The target is a DUF6924 domain-containing protein from Catenuloplanes.

Target sequence: MLPVTESTLVVRTDFADPDAWARVRRAVAEPPGRDLISAAFTFVDDPAHAGLSPRRALELVPPRPSHPMIALADSVTMSSPYLPLLVVDLADDPGGTFRSAPEVLWHVASSLFVAPGYFHEYVRSVDPDGIYRCGGRDGQIKVLSAIASLKGVPFDADDYDFTDAPAASRRR

Starting minibinder sequence: MSEEEIIERYRRAVLEAPPAMRAQVALFIVVQMIVDGKATAEGVEAVYDALRAVSDDEEGRRYAEILRRYLERVRERER

Predicted structure:
Amino acid sequence: MLPVTESTLVVRTDFADPDAWARVRRAVAEPPGRDLISAAFTFVDDPAHAGLSPRRALELVPPRPSHPMIALADSVTMSSPYLPLLVVDLADDPGGTFRSAPEVLWHVASSLFVAPGYFHEYVRSVDPDGIYRCGGRDGQIKVLSAIASLKGVPFDADDYDFTDAPAASRRR
Amino acid sequence: MSEEEIIERYRRAVLEAPPAMRAQVALFIVVQMIVDGKATAEGVEAVYDALRAVSDDEEGRRYAEILRRYLERVRERER
């Protein structure tokens, strides 16, 4: 059984590289703009879950989950520089999946609490490499600017280090 | 969906969220309203009231106060 928890689960399913898992935890917990947002996750680090698939994970979720999704940090997550988590639908079409960048996982999780039936929109919104990034830097800036406005604080995008997946293709 | 139905969905999302997620959900809802250009006093107040009603920890109280101040600004704008 996966733990009954009060926050969104991020489940480690690959145990070959503890440094990769540490990078995943940091990237999920410390997105650009973490000083502006609330990002509540429970990280599950139990070797009994090695190789856990989405289908198997559904069997381990408590009978009445309070969460619309879980995220698996699998071998694909650990071996990619982009750390794409496998998001698993628990509500609308259980077992559906898409890959999410860790820096926008809080946004995905929050959105699905409000509108679980929109899971398929995330599936359709992944970047060409199959990873959802909330429109990249520009999309993240739009959201963070709105948060700053809500809080009544100044916002300067240059204060934040946004991961830019296309940066590898834009050589100096 | 009517505006009243959307606001009720927002209220329910906050009230039914696990304790550890309530502030995150409430913040997201109001941010979504702002991004969409639809942050009304009624909508913001519904989220604020819901969060205040269920929050009994420091983070929840802090976010409720943020929403209260924002609601005041929205009310002034709507005058």

All structures and binding effects described here are computed predictions, not laboratory measurements.

## Variant 1: positions 24, 28 and 67

The binder receives phenylalanine in place of Gln24 and arginine in place of both Phe28 and Leu67. Gln24, in its second helix, hydrogen-bonds to the target's Ser110 and the backbone of Ala40 and Trp106. Phe28 covers the target's His107, Ser110, Ser111 and Val114, while Leu67, in the fourth helix, touches its Leu150.

These edits likely make a much looser binder than the starting design, which remains the working design. No reliable bound arrangement emerges. Lost hydrogen bonds or buried charges could be responsible, but the effects cannot be separated.

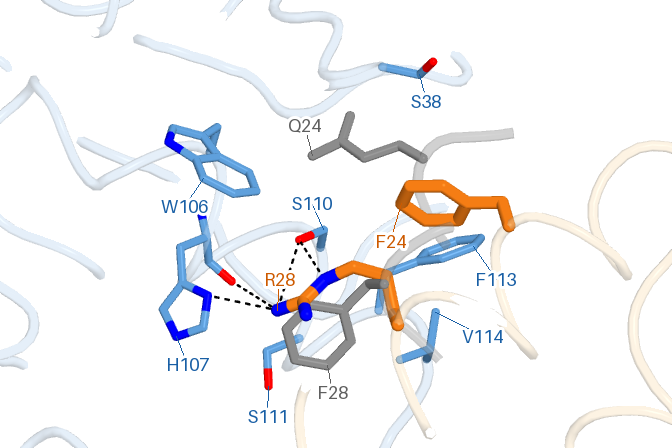
Arg28 and Phe24 near the target's Ser38, Ser110 and Val114, with old side chains gray, new ones orange and target residues blue. The close-ups each come from a single predicted structure, whose polar contacts are dashed; the discussion ignores those that don't recur across predictions.

## Variant 2: position 28

Here the only edit is glutamine in place of Phe28, whose ring lies against the target helix running through His107 and Val114.

This variant is thought to leave the binder about as able to bind, and it is not kept. Gln28 reaches only the target's Ser110 and Val114. An aromatic ring seems dispensable here, perhaps because a serine-rich surface also accommodates a polar partner.

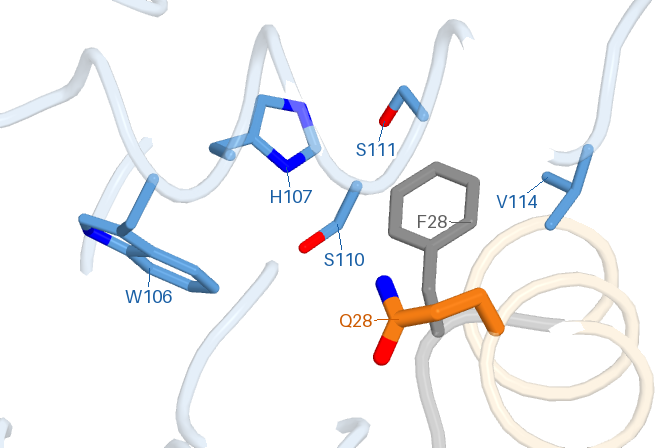
Glutamine in place of Phe28, beside the target's His107, Ser110, Ser111 and Val114.

## Variant 3: positions 7, 28 and 67

This variant has leucine in place of Ile7, histidine in place of Phe28 and threonine in place of Leu67. Ile7, in the first helix, has no lasting target contact. Phe28 sits on the target's His107, Ser110, Ser111 and Val114, and Leu67 on its Leu150.

With these edits introduced, predicted affinity rises, and the variant becomes the working design. His28 retains the target's Ser110, Ser111 and Val114, while neither Leu7 nor Thr67 steadily touches the target. The binder's Ala20 gains a backbone hydrogen bond to the target's Glu6, Gln24 packs against Ser110, and Val31 reaches Ala146. A polar ring plausibly suits the serines, but no single edit can take the credit.

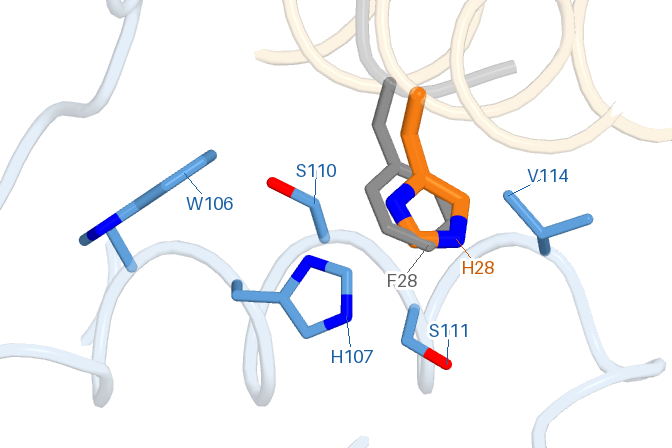
Histidine in place of Phe28, beside the target's Ser110, Ser111 and Val114.

## Variant 4: position 67

The edit is leucine in place of Thr67, restoring the original residue where threonine makes no steady contact.

Introducing it is expected to leave binding essentially intact, so Thr67 stays. Leu67 again touches the target's Leu150, and His28 hydrogen-bonds to its Ser111, but other packing slips, including the binder's Val31 against Ala146. Threonine therefore seems unnecessary for the previous gain.

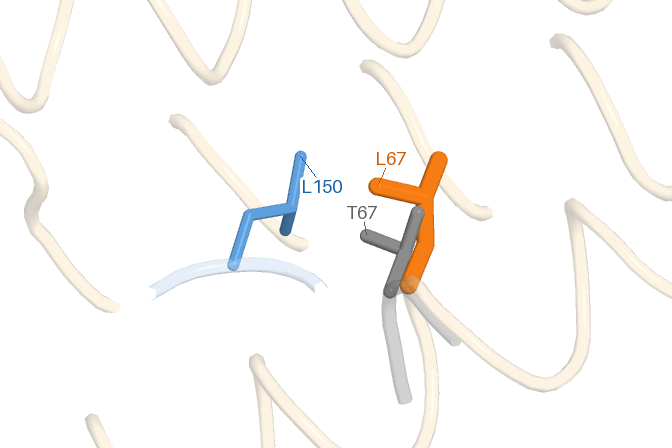
Leucine in place of Thr67, near the target's Leu150.

## Variant 5: position 70

Next comes arginine in place of Tyr70, a fourth-helix residue resting against the target's Ser149 and Leu150.

With this edit, the modelled binder appears to bind far less tightly, and Tyr70 is retained. The variant cannot be placed on the target with confidence. A flexible, charged chain is probably a poor substitute for a flat ring against leucine.

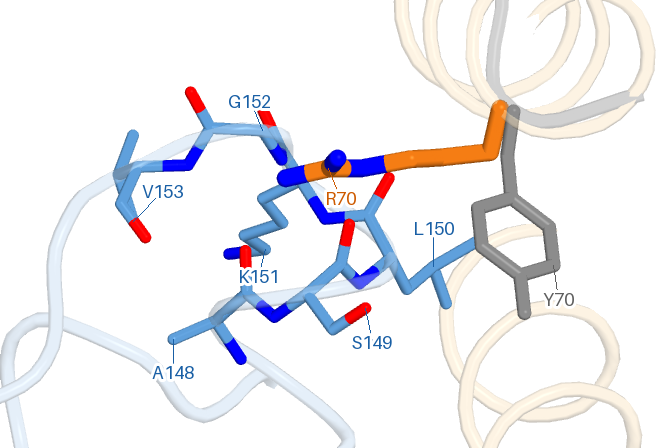
Arginine in place of Tyr70, laid onto the earlier design's pose near the target's Ser149, Leu150 and Lys151.

## Variant 6: position 70

This time the edit is leucine in place of Tyr70, at the same contact with the target's Ser149 and Leu150.

It likely makes the binder much looser than the working design, and it is dropped. Again the bound arrangement is uncertain. Hydrophobic character alone seems insufficient, so tyrosine's shape or hydroxyl may matter.

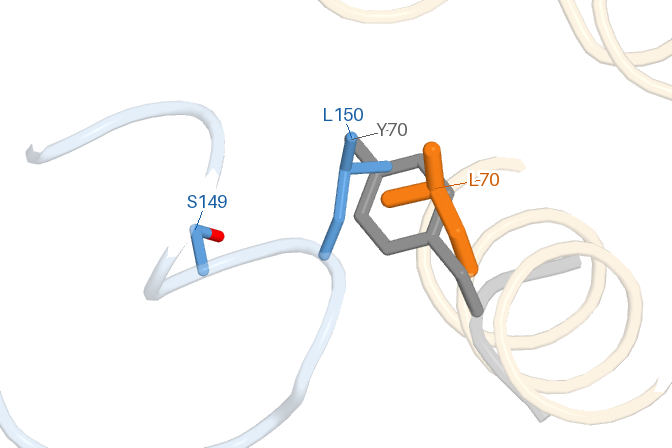
Leucine in place of Tyr70, with the target's Ser149 and Leu150.

## Variant 7: position 34

The binder takes leucine in place of Ile34, which projects from the second helix onto the target's Ala146 and Leu150.

The variant is thought to be less able to bind and is set aside. Leu34 keeps the same partners, though the binder's Tyr70 loses the target's Ser149 and Leu27 picks up Ile37. These contacts do not clearly explain the decline; moving the side-chain branch may subtly spoil the fit.

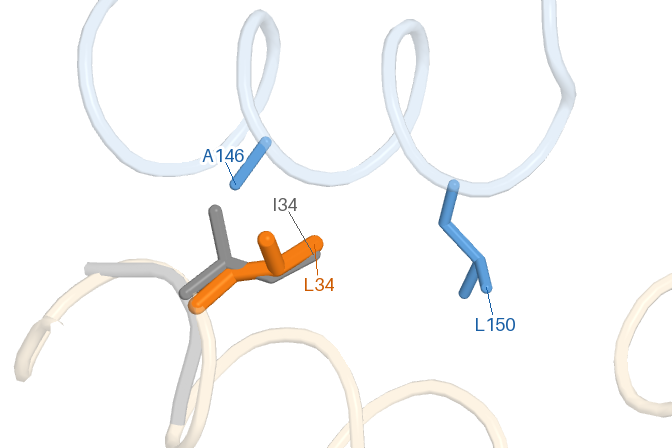
Leucine in place of Ile34, against the target's Ala146 and Leu150.

## Variant 8: position 35

One residue along, the edit is alanine in place of Val35, which leans on the target's Lys142.

With alanine introduced, computed affinity falls, so Val35 stays. Ala35 still touches that lysine, but a lone methyl group presumably covers less of its hydrocarbon stem. A contact can survive while contributing less.

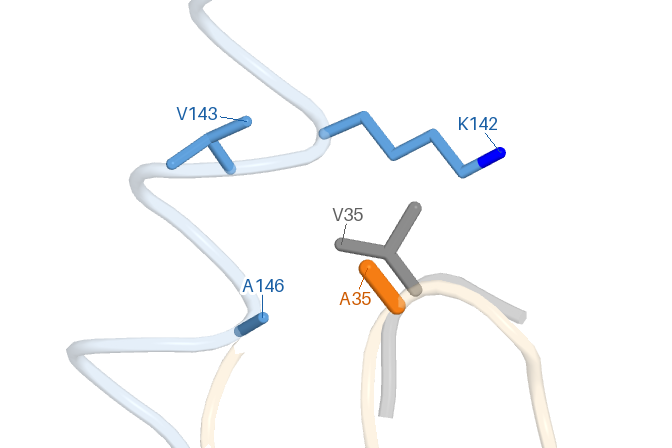
Alanine in place of Val35, near the target's Lys142, Val143 and Ala146.

## Variant 9: positions 20, 25 and 29

The second helix receives glutamate in place of Ala20, leucine in place of Val25 and arginine in place of Ile29. The old residues touch the target's Glu6, Phe113 and Val114, respectively.

Introducing these edits is predicted to lower binding, and none is kept. Glu20 brings a negative charge close to the target's Glu6, and the backbone hydrogen bond there disappears. Leu25 spreads across the target's Ser110, Phe113 and Val114, Arg29 still touches Val114, and the binder's Pro18 loses Phe113. Repulsion and crowding are both plausible, though neither is isolated.

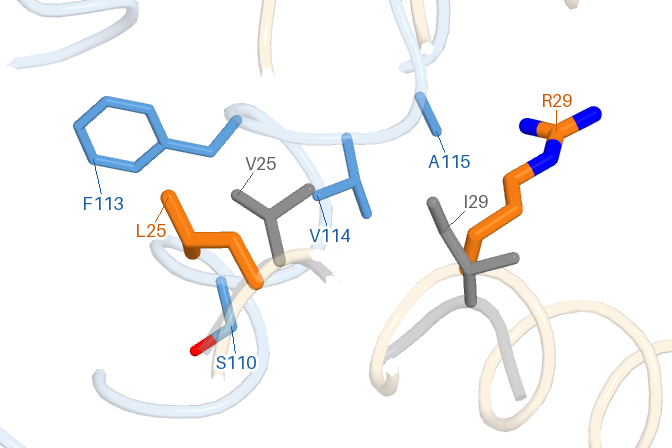
Leucine in place of Val25 and arginine in place of Ile29, near the target's Ser110, Phe113 and Val114.

## Variant 10: position 70

This variant puts tryptophan in place of Tyr70, the ring lying on the target's Ser149 and Leu150.

With it, the binder appears in the prediction to hold the target far less tightly, and the working design stands. No dependable binding geometry is found. Since arginine, leucine and a larger aromatic all fare badly, the site probably calls for tyrosine's particular size and shape.

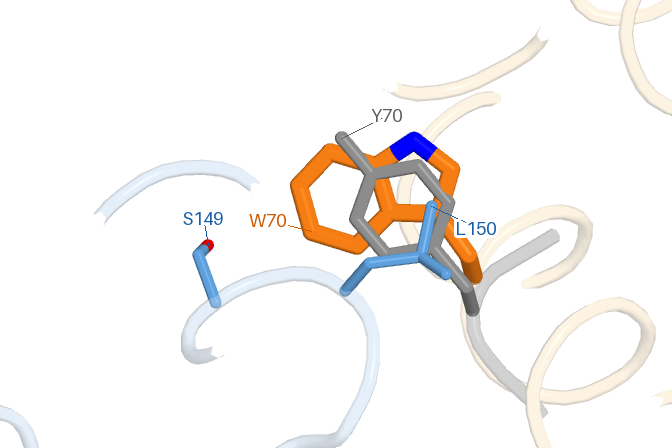
Tryptophan in place of Tyr70, with the target's Ser149 and Leu150.

## Variant 11: positions 18, 19 and 35

The edits are arginine in place of both Pro18 and Pro19, and aspartate in place of Val35. The prolines lead into the second helix and touch the target's Glu6, with Pro18 also meeting Phe113. Val35 contacts the target's Lys142.

Together they likely make a far looser binder, and they are discarded. Although the new charges look complementary to their target neighbours, no convincing complex forms in the model. Losing proline's rigidity or valine's nonpolar surface may outweigh any attraction.

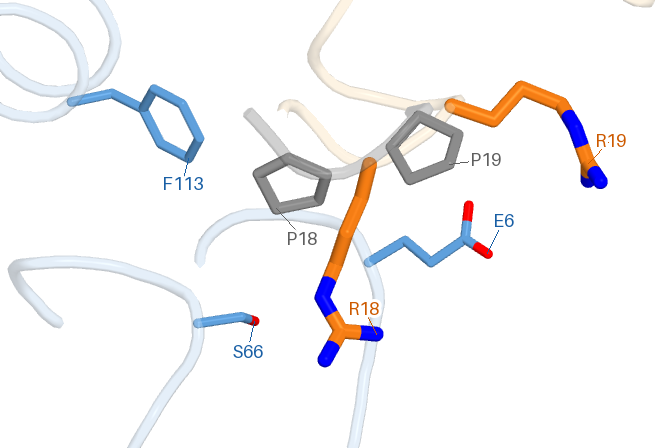
Arginine in place of Pro18 and Pro19, near the target's Glu6, Ser66 and Phe113.

## Variant 12: position 34

Here the binder has valine in place of Ile34, whose target partners are Ala146 and Leu150.

This variant is thought to leave it less able to bind, so Ile34 remains. Val34 touches Ala146 but no longer reaches Leu150. Taken with the leucine result, this suggests that both isoleucine's length and its branching matter.

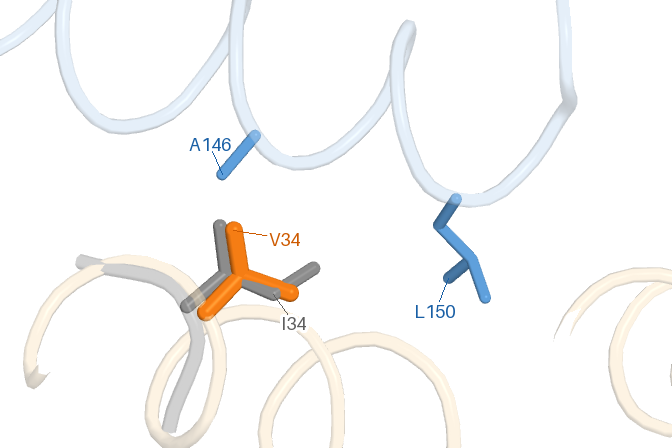
Valine in place of Ile34, near the target's Ala146 and Leu150.

## Variant 13: position 31

The edit is isoleucine in place of Val31, a second-helix residue nestled against the target's Ala146 and Ile147.

With isoleucine introduced, predicted affinity drops, and the edit is not adopted. Ile31 keeps the target's Ile147 but loses Ala146, and the binder's Leu27 parts from Ile147. The extra carbon may push apart surfaces that already fit closely.

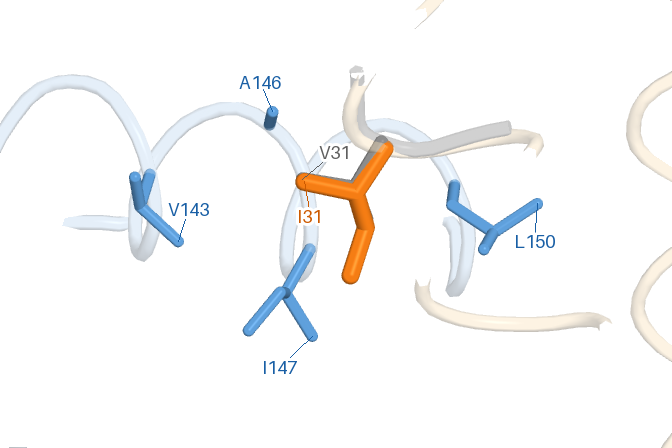
Isoleucine in place of Val31, among the target's Val143, Ala146, Ile147 and Leu150.

## Variant 14: positions 31, 63 and 73

Isoleucine in place of Val31 now comes with phenylalanine in place of Tyr63 and threonine in place of Arg73. Val31 touches the target's Ala146 and Ile147. In the fourth helix, Tyr63 meets the target's Ser38, and Arg73 hydrogen-bonds to the backbone of its Ser149 and Leu150.

Introducing this set is expected to lower binding, leaving the working design unchanged. Ile31 again loses Ala146, Phe63 keeps Ser38, and Thr73 has no steady partner. Because Ile31 is unfavorable alone, the cost of the other edits remains unclear.

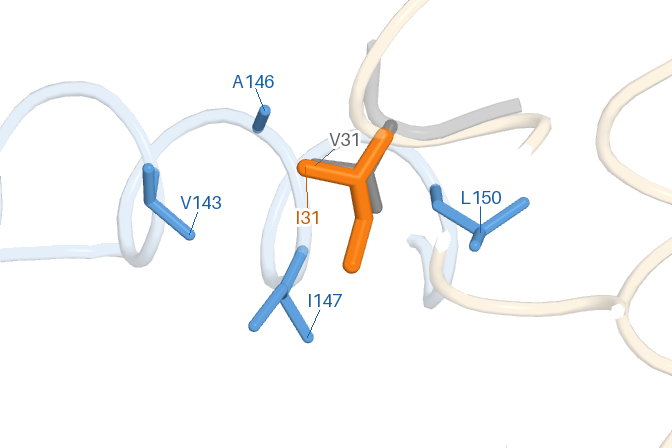
Isoleucine in place of Val31, beside the target's Ala146 and Ile147.

## Variant 15: positions 24, 35 and 70

This variant carries arginine in place of Gln24, isoleucine in place of Val35 and serine in place of Tyr70. Gln24 touches the target's Ser38 and Ala39 and hydrogen-bonds to its Ser110. Val35 meets the target's Lys142, and Tyr70 its Ser149 and Leu150.

With these edits, the modelled binder appears to bind much less tightly, and none carries forward. Its position on the target is unresolved. Removing Tyr70 could be enough, given the earlier replacements, so little can be concluded about Arg24 or Ile35.

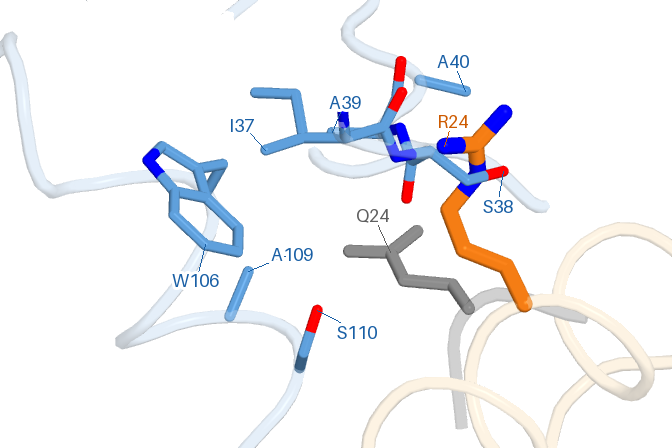
Arginine in place of Gln24, laid onto the earlier design's pose near the target's Ser38, Ala39 and Ser110.

## Variant 16: position 24

The single edit is proline in place of Gln24, which lies against the target's Ser38 and Ala39 and hydrogen-bonds to its Ser110.

Proline likely makes a tighter binder, and this variant becomes the working design. Pro24 keeps Ser38 and Ala39 but gives up Ser110. The binder's Leu27 gains the target's Ile37 and Ser38, and Tyr63 hydrogen-bonds to the backbone of Leu36, although Tyr70 loses Ser149. Proline often disrupts helices, yet here its compact ring may let the binder settle closer to this target loop.

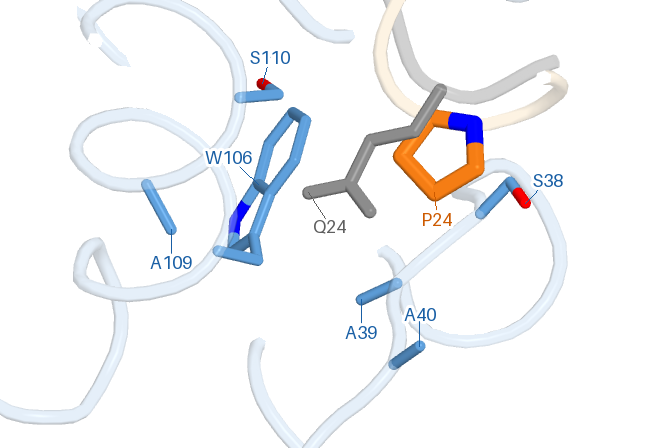
Proline in place of Gln24, near the target's Ser38, Ala39 and Ser110.

## Variant 17: position 25

Next door, the edit is methionine in place of Val25, which rests on the target's Phe113.

The variant is thought to be far less able to bind, so Val25 stays. Met25 still touches Phe113, but the binder's Pro18 loses the target's Pro65 and Phe113, and Ala13 loses Val114. New hydrogen bonds from the binder's Gln32 to Ser111 and from the Val35 backbone to Lys142 apparently do not compensate. As with leucine earlier, a longer side chain may displace Pro18.

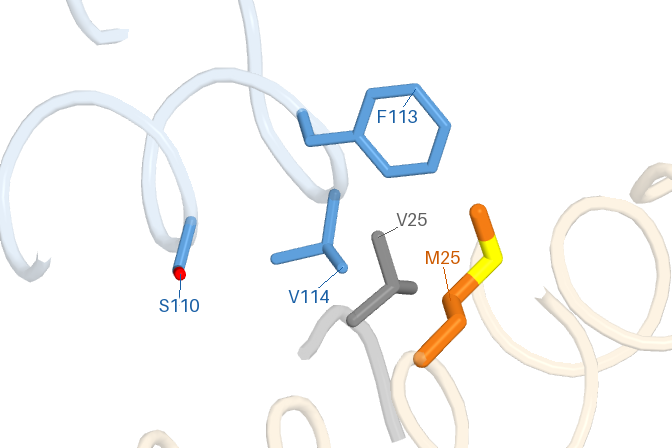
Methionine in place of Val25, beside the target's Ser110, Phe113 and Val114.

## Variant 18: positions 20, 34 and 73

The binder receives tyrosine in place of Ala20, arginine in place of Ile34 and glutamine in place of Arg73. Ala20 touches the target's Glu6, Ile34 its Ala146 and Leu150, and Arg73 the backbone of its Ser149 and Leu150.

With these edits introduced, computed affinity falls sharply, and they are not kept. Tyr20 hydrogen-bonds to the target's His67, but both Pro18 and Pro19 of the binder lose Glu6. Arg34 trades its nonpolar packing for a hydrogen bond to the target's Ser149, and Gln73 makes no lasting contact. The losses probably outweigh the new bonds, though blame cannot be assigned to one edit.

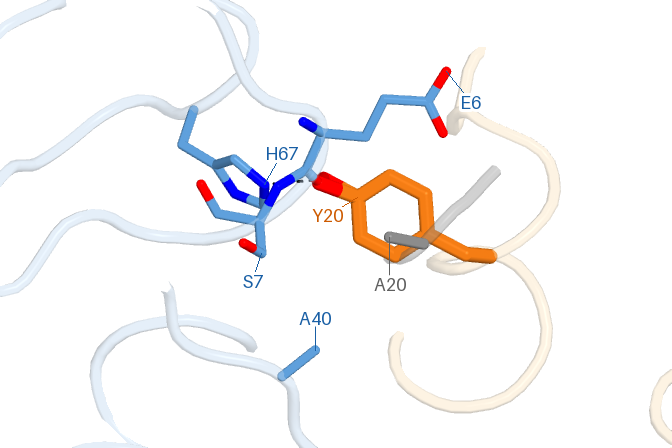
Tyrosine in place of Ala20, near the target's Glu6, Ser7 and His67.

## What the target wants

The best design overall is variant 16, which differs from the start by Leu7, Pro24, His28 and Thr67. It is predicted to bind far better than the starting design, with a confidently modelled interface.

Final sequence: MSEEEILERYRRAVLEAPPAMRAPVALHIVVQMIVDGKATAEGVEAVYDALRAVSDDEEGRRYAEITRRYLERVRERER

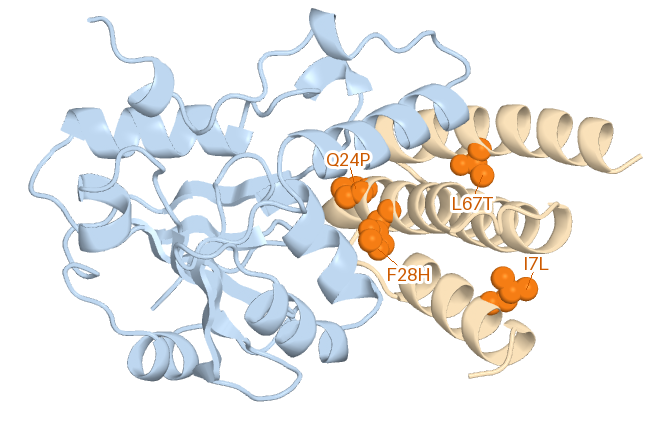
The whole final complex, with the target pale blue, the binder pale orange and side chains that differ from the start as orange spheres.

The predictions favor closely fitted, mostly nonpolar side chains along the target helix bearing Lys142, Ala146, Ile147 and Leu150. The binder supplies Val31, Ile34, Val35 and Tyr70, and even conservative replacements score against them in predicted binding. Tyr70 looks especially hard to replace. Arg73 adds backbone hydrogen bonds here, although its contribution is never tested alone.

Around the target's Phe113 and Val114, the predictions favor a small valine at binder position 25, flanked by Pro18 and Ile29. Position 28, facing the target's serines, accepts polar side chains and is histidine in the best design. Against the target's Ser38 and Ala39, compact Pro24 is preferred to a hydrogen-bonding glutamine, while position 67 tolerates either leucine or threonine.

The predictions argue against extra bulk at binder positions 25 and 31, trimming 34 or 35, and replacing Tyr70. More tentatively, they discourage a negative charge beside the target's Glu6, removing the prolines at 18 and 19, and giving up snug nonpolar packing for new charges or hydrogen bonds.